# Designing a minibinder against a GntR-family regulator

The target is a GntR-family transcriptional regulator from Bacillota, possibly just one domain of it. The site poses a mixed chemical problem: an exposed strand offers backbone hydrogen bonds, while the loops and helices around it set hydrophobic side chains beside charges of both signs. A binder has to replace the water it displaces with suitable partners for all of these.

Target sequence: MIVTIDFNSDEAIYIQLRNQIILGIATSEIREGDNLPSVRELAENIGINMHTVNKAYTILKQEGFVKLDRRRGAVIALDYDKIAAIAELKSQMRVILAQAICKDISCEEIHELMDSIMREFSSDSR

Starting 93-residue minibinder: MTKLELIEELAKIYKEIYKSPESQKLIDEQVKKNKKNSKKHDPFFFTLTLPPGSPKELDEKFIKKVRKFEKDHEEAFRANNVIVIIKPAPKLQ

Folding the sequences together gives this model.
């Protein structure tokens, strides 16, 4: 697992951590049934507050990517409402696409960007 | 691949990207710190500190190469339970 943290970003550290765990799952770097490192160990090795790591793990649980197990800690488990997930995705994509339109990014360019990103997530795609 | 081999390959990628003598020294020191052998240490954390003041484009290139390397050797990373942490150098401000 690879964790990149930018302490100089405007993006909150717990969001950075959440996003990278999701990206790791999407690319098969992290797999269902895998244990995430303990909140304490990860916080110590990054050099951040435990509450920041715990917040990221709690959000991942709420979003259906992780189960918090008393004995095993945080375990990757995909348990989500697909209808709600599509609605949330659509809401976020509306703003992203509006920004692209305002900057004269074409539909064709958007489709090319989407295809490029989706290839990163397929381990069997050549 | 062993933990040591993975660390040495990651250090090679760093040295390919960050050419300054200061950057070369930084990665050598970090490899030395992680050389403290703990075959029983699980998970194994390896910290890669980016050079102070490095261009963002160069850092992105480095991160892309590290992620590609991990994907190419993912079973070795999994078998050794390796977690790589990439973070900027501490600032003095």
């Amino acid at each position: 697992m690879i964790v990149t943290i930018d302490f100089n970003s405007d993006e909150a550290i717990y969001i950075q951590l959440r996003n990278q765990i999701i990206l790791g799952i999407a690319t098969s770097e992290i797999r269902e049934g895998d244990n995430l490192p303990s909140v304490r160990e990860l916080a110590e090795n990054i050099g951040i507050n435990m509450h920041t790591v715990n917040k990221a793990y709690t959000i991942l649980k709420q979003e259906g990517f992780v189960k918090l197990d008393r004995r095993r800690g945080a375990v990757i488990a995909l348990d989500y409402d697909k209808i709600a997930a599509i609605a949330e995705l659509k809401s976020q994509m509306r703003v992203i696409l509006a920004q692209a339109i305002c900057k004269d990014i074409s539909c064709e360019e958007i489709h090319e960007l989407m295809d490029s990103i989706m290839r990163e997530f397929s381990s069997d795609s050549r | 691949m062993t933990k040591l081999e993975l660390i040495e390959e990651l250090a090679k990628i760093y040295k390919e990207i960050y050419k300054s003598p200061e950057s070369q020294k930084l990665i050598d020191e970090q490899v030395k710190k992680n050389k403290k052998n703990s075959k029983k240490h699980d998970p194994f954390f390896f910290t890669l500190t980016l050079p102070p003041g490095s261009p963002k484009e160069l850092d992105e290139k480095f991160i892309k190469k590290v992620r590609k390397f991990e994907k190419d050797h993912e079973e070795a990373f999994r078998a050794n339970n390796v977690i790589v942490i990439i973070k900027p150098a501490p600032k003095l401000q």

All structures and binding effects here are inferred by computation, not observed in experiments.

In the starting model, the binder's second strand pairs with target M1, V3 and I5. Its third helix lies across target I2, T4, E29 and R31, and its first strand and a nearby loop cover target P37. Each round mutates the running best, initially this design. Mutated positions always belong to the binder.

## 1. K87W

K87, on the second strand, hydrogen-bonds to the backbone of target I46. In the K87W variant, the binder's predicted hold on the target is far weaker. Tryptophan rests against target F7 and I46, but the hydrogen bond disappears and binder P88 loses touch with F7. A rigid ring seems a poor substitute for lysine's flexible, charged donor.

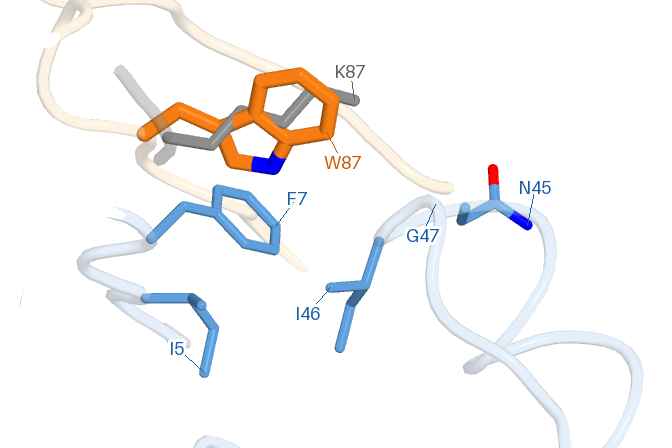
K87W near target F7 and I46, with the old side chain gray, the new one orange and target residues blue. In every panel, a dashed line is a polar contact in that particular model; a bond that most other predictions lack is treated as absent in the text.

## 2. R78E + K91T

R78, on the third helix, lies against the like-charged target R31 and forms a salt bridge with target D34. Loop residue K91 touches target N8. The pair weakens predicted affinity. E78 now bridges to R31, but the D34 link is gone, binder E75 loses its bridge to R31, and T91 only grazes N8. Either mutation could be responsible.

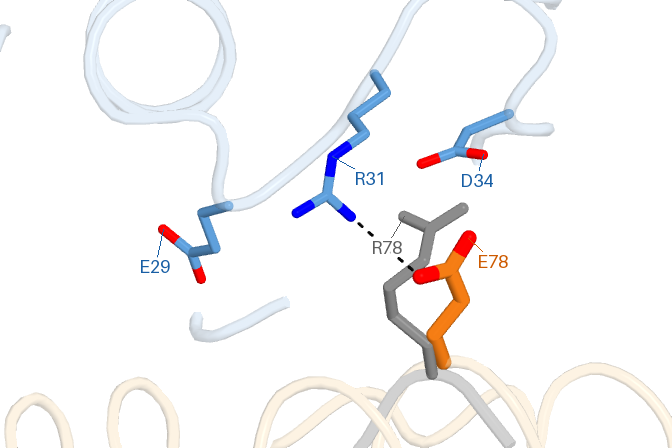
R78E beside target E29, R31 and D34.

## 3. E70K

E70, on the third helix, contacts target I2 and E29, despite sharing the latter's charge. Under E70K, computed affinity hardly moves. Lysine keeps these contacts and adds target M1, while binder V66, E74 and V82 lose their links to target I2, R31 and M1, respectively. Any relief from repulsion may be offset by those losses.

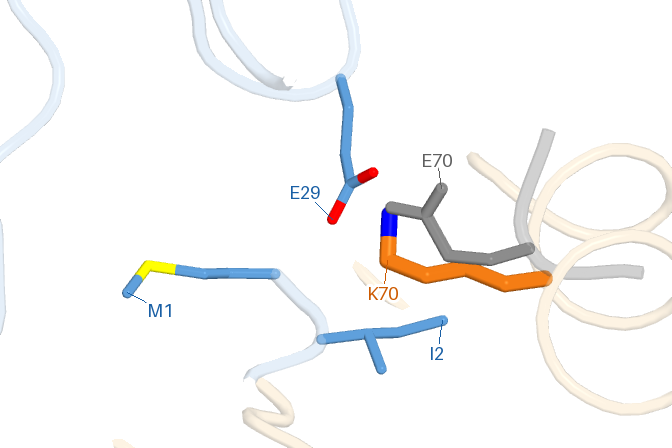
E70K beside target M1, I2 and E29.

## 4. F45Y + K71R

F45, on the first strand, nestles against target P37, E41, L42 and N45. Helical K71 just brushes target S123. Predicted binding is flat against the running best. Tyrosine preserves the ring's contacts and hydrogen-bonds to E41, R71 skims target D124, and binder I83 leaves target M1. The new bond may merely replace one to water.

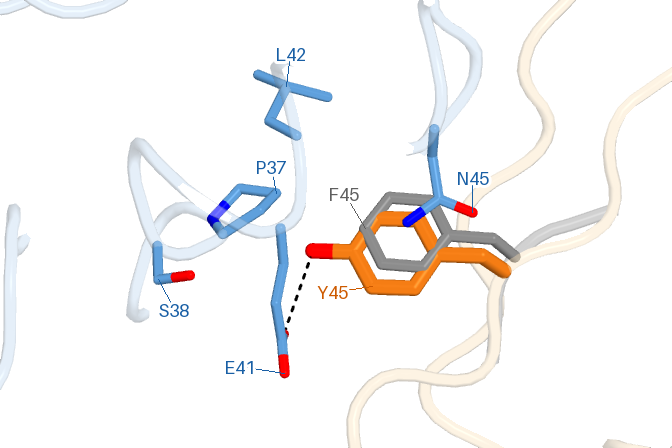
F45Y among target P37, E41, L42 and N45.

## 5. K71P + K91L

K71 sits at the fringe near target S123, and K91 rests on target N8. The computed verdict on this pair is strongly unfavorable. The model can no longer place the binder reliably, so there are no contacts to interpret. Proline might disturb the helix, but its effect cannot be separated from leucine's.

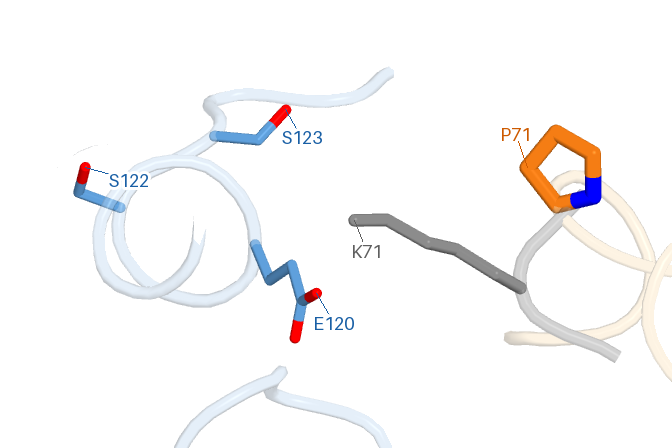
K71P near target E120, S122 and S123.

## 6. R78E + K91E

R78 spans target R31 and D34, while K91 meets target N8. In this variant, predicted recognition of the target is poorer. E78 again pairs with R31 instead of D34, binder E74 and E75 lose their bridges to R31, and E91 finds no stable partner. The glutamates may be competing for one arginine, though the change at 91 could also contribute.

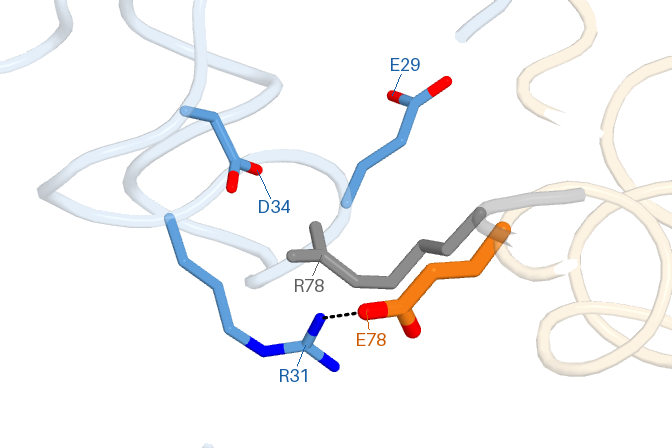
R78E with target E29, R31 and D34.

## 7. V82P

V82, on the second strand, makes a backbone hydrogen bond with target M1. With V82P, the binder's modelled hold is essentially unchanged. The bond survives, presumably through the carbonyl, since proline has no amide hydrogen. Binder E74 and E75 lose their bridges to target R31, which suggests those are dispensable.

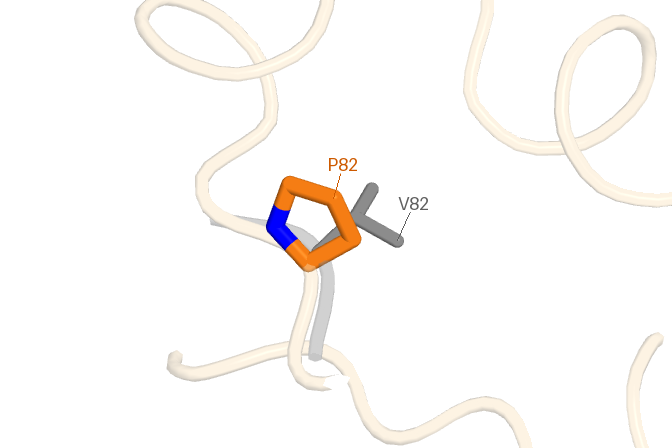
V82P, with no target residue near enough to be drawn.

## 8. E70I + K87E

E70 lies on target I2 and E29, and K87 bonds to the backbone of target I46. Together, the mutations sharply weaken predicted affinity. Both new side chains make only glancing contact. Binder I86 gains target I2, but the V82 bond to target M1 and the E75 bridge to target R31 vanish. Glutamate cannot donate to a backbone carbonyl, making K87E a plausible cause, although E70I is not ruled out.

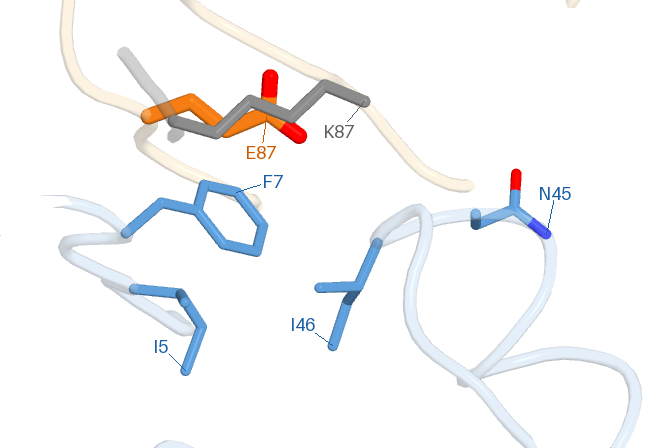
K87E near target I5, F7, N45 and I46.

## 9. R78L

R78 leans on target R31 and pairs with target D34. Under R78L, computed affinity moves downward. Leucine scarcely reaches target E29, R31 or D34, and binder E75 loses its bridge. This mutation isolates position 78 and, like the glutamate variants, suggests that arginine's reach to D34 outweighs its repulsion from R31.

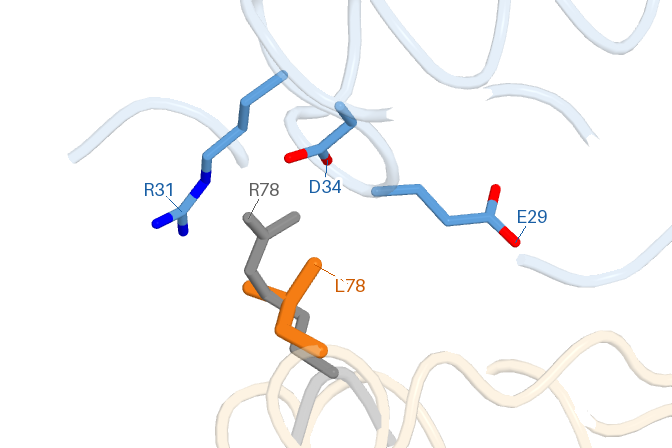
R78L facing target E29, R31 and D34.

## 10. E70P

E70 contacts target I2 and E29 from within the third helix. E70P leaves predicted binding level with the running best. Proline retains both neighbors, binder R67 bonds to target Q20, and binder F77 reaches I2, while E75 lets go of target R31. These gains may offset helix strain. A helical proline is apparently not always costly.

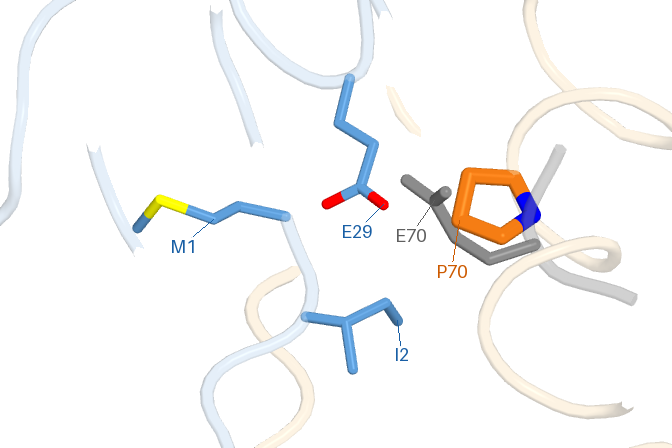
E70P next to target M1, I2 and E29.

## 11. P43A + K71N

Loop residue P43 sits on target P37, and K71 grazes target S123. The computed verdict is neutral. Alanine makes no lasting contact, and N71 merely brushes target R126. Neither original side chain appears to contribute much.

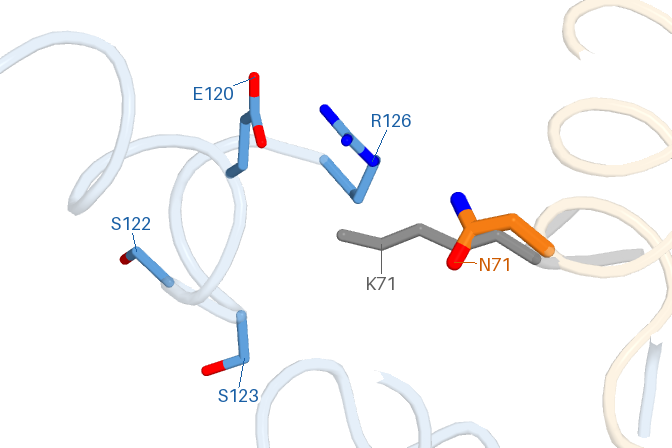
K71N near target S122, S123 and R126.

## 12. P43F + F77W

P43 touches target P37, while F77, on the third helix, has no consistent target contact. Predicted recognition is better, and this variant becomes the running best. F43 spreads across target N35, L36 and P37, and W77 reaches target I2. Binder R67 bonds to target Q20, E70 bonds to the backbone of target M1, and I86 meets I2, though E75 loses target R31. The larger rings probably bury more nonpolar surface, but neither can be credited alone.

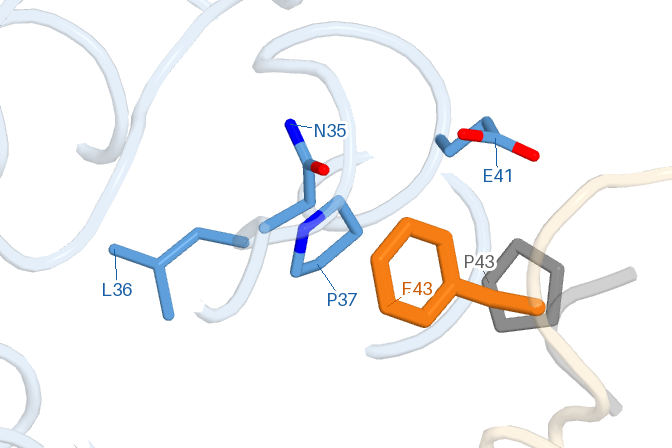
P43F over target N35, L36 and P37.

## 13. I83Q

I83, on the second strand, fits against target M1 and P37. In the I83Q variant, the binder's predicted hold is weaker. Glutamine touches the same residues, and binder R78 gains a bond to the backbone of target E29, but the recently gained R67, E70 and I86 contacts disappear. A polar amide probably suits this greasy spot less well than strand-favoring isoleucine.

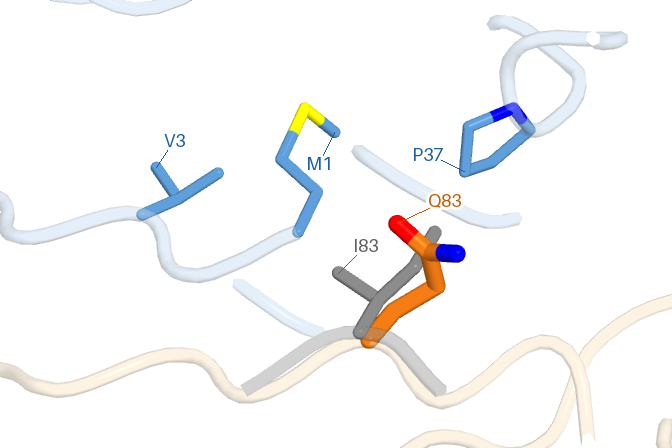
I83Q beside target M1, V3 and P37.

## 14. P88N

P88, just beyond the second strand, rests on target F7. P88N improves predicted affinity and joins P43F + F77W in the running best. Asparagine lies against target D6 and hydrogen-bonds to it and to the backbone of F7. Binder A89 gains a backbone bond to target N8, H41 settles against target E41, and R78 bonds to the backbone of target E29. Replacing proline likely frees the loop and supplies the donors this polar stretch can use.

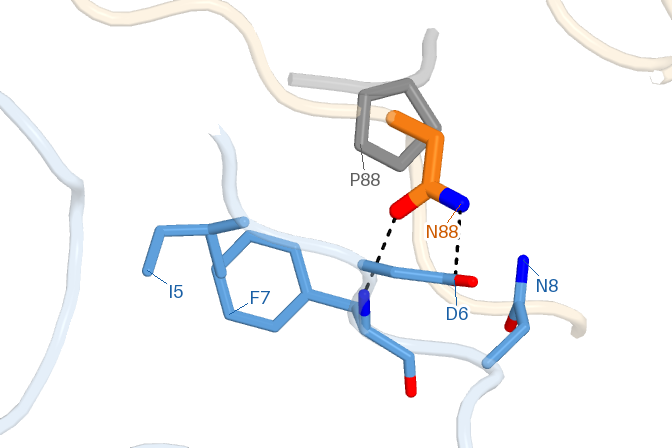
P88N alongside target D6, F7 and N8.

## 15. K87R

K87 now lies on target F7 as well as bonding to the backbone of target I46. Under K87R, modelled affinity stays about the same. Arginine preserves both interactions. Taken with the tryptophan and glutamate variants, this points to a need for a long, positively charged donor.

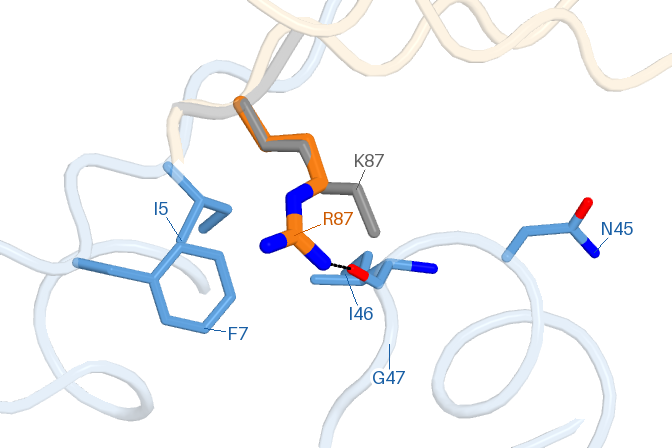
K87R near target F7, I46 and G47.

## 16. H41S

Binder H41, in a loop, touches and hydrogen-bonds to target E41. With H41S, predicted binding is flat against the running best. Serine keeps the bond without the surrounding contact, so the ring's bulk seems to add little.

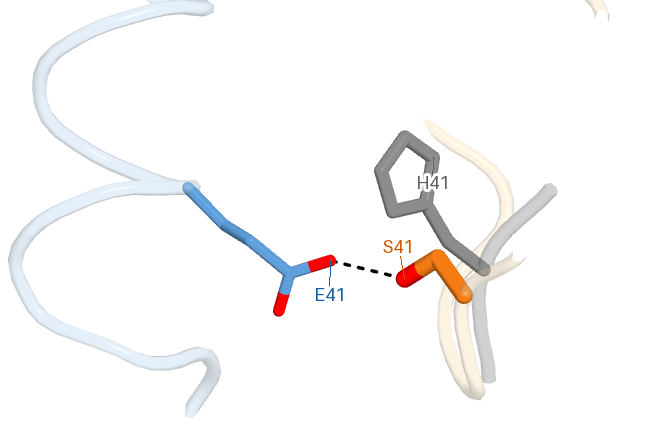
H41S opposite target E41.

## 17. E70R + A89S

E70 contacts target I2 and E29 and bonds to the backbone of target M1. A89 bonds through its own backbone to target N8. The computed verdict is neutral. R70 keeps I2 and E29 but bonds to the E29 backbone instead, as binder R78 gives up that role. S89 retains the N8 link. The result looks like an exchange of roughly equivalent hydrogen bonds.

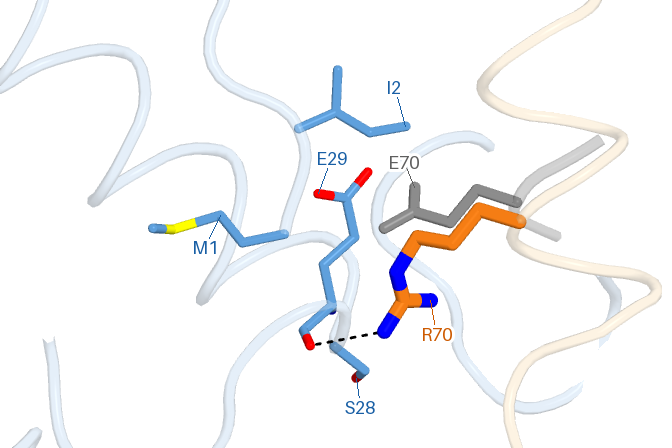
E70R beside target M1, I2 and E29.

## 18. A89L

A89 reaches target N8 through its loop backbone. In the A89L variant, predicted recognition is intact. The bond persists, although binder H41 no longer presses against target E41. A backbone interaction can plausibly accommodate quite different side chains.

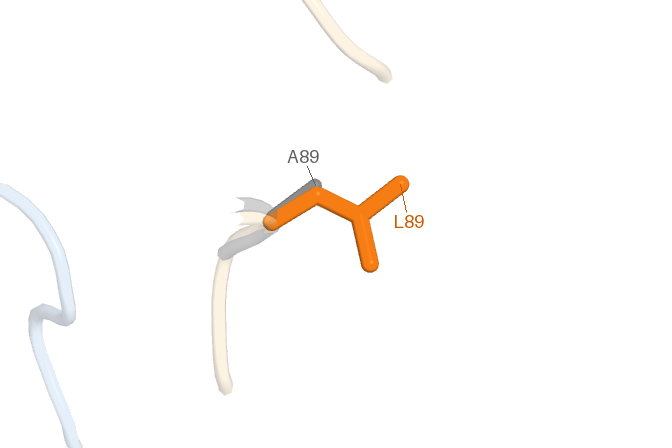
A89L, with no target residue within drawing range.

## 19. I83D + I86L

I83 contacts target M1 and P37. I86 rests on target I2 and T4 and pairs through its backbone with target V3 and I5. In this variant, the binder's predicted hold is far weaker, and no dependable bound arrangement emerges. Burying aspartate would fit the cost seen with glutamine at 83, but leucine's lower strand preference may also matter.

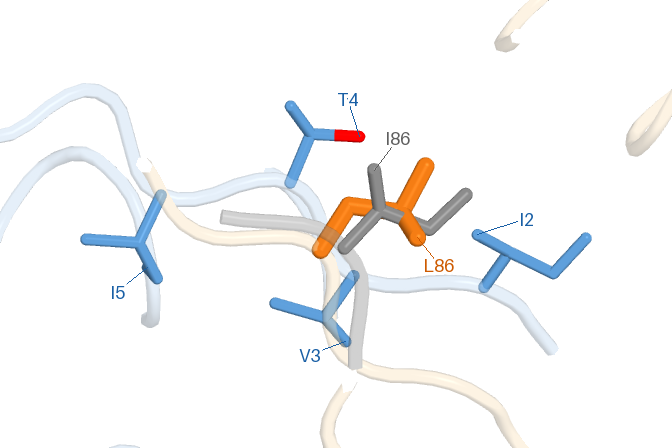
I86L along target I2, V3, T4 and I5.

## What the target asks of a binder

The best design overall carries P43F + F77W + P88N. It is predicted to bind far better than the start, with a confidently modelled interface.

Final sequence: MTKLELIEELAKIYKEIYKSPESQKLIDEQVKKNKKNSKKHDFFFFTLTLPPGSPKELDEKFIKKVRKFEKDHEEAWRANNVIVIIKNAPKLQ

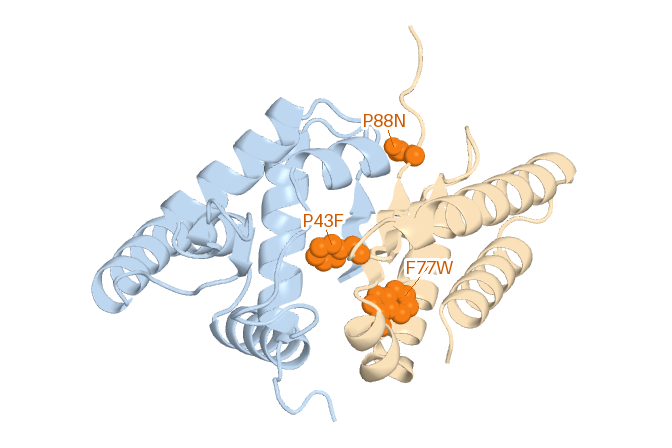
The final complex, with the target pale blue, the binder pale orange and side chains that differ from the start as orange spheres.

The predictions favor a binder built around strand pairing, with V82, V84 and I86 bonded to target M1, V3 and I5. Around that core, they favor hydrophobic I83 against target M1 and P37, an aromatic ring at 45, and the combination of F43 over target N35 to P37 with W77 on target I2.

At the polar edges, they favor arginine at 78 reaching target D34, lysine or arginine at 87 donating to the backbone of target I46, and asparagine at 88 engaging target D6 and F7. Binder positions 41, 70, 82 and 89 look more tolerant, and extra charge complementarity at 70 brings no predicted gain.

The predictions argue against polar residues at 83, tryptophan at 87 and leucine at 78. Glutamate at 78 or 87, K71P + K91L and I83D + I86L also fare poorly, though these warnings come only from paired mutations.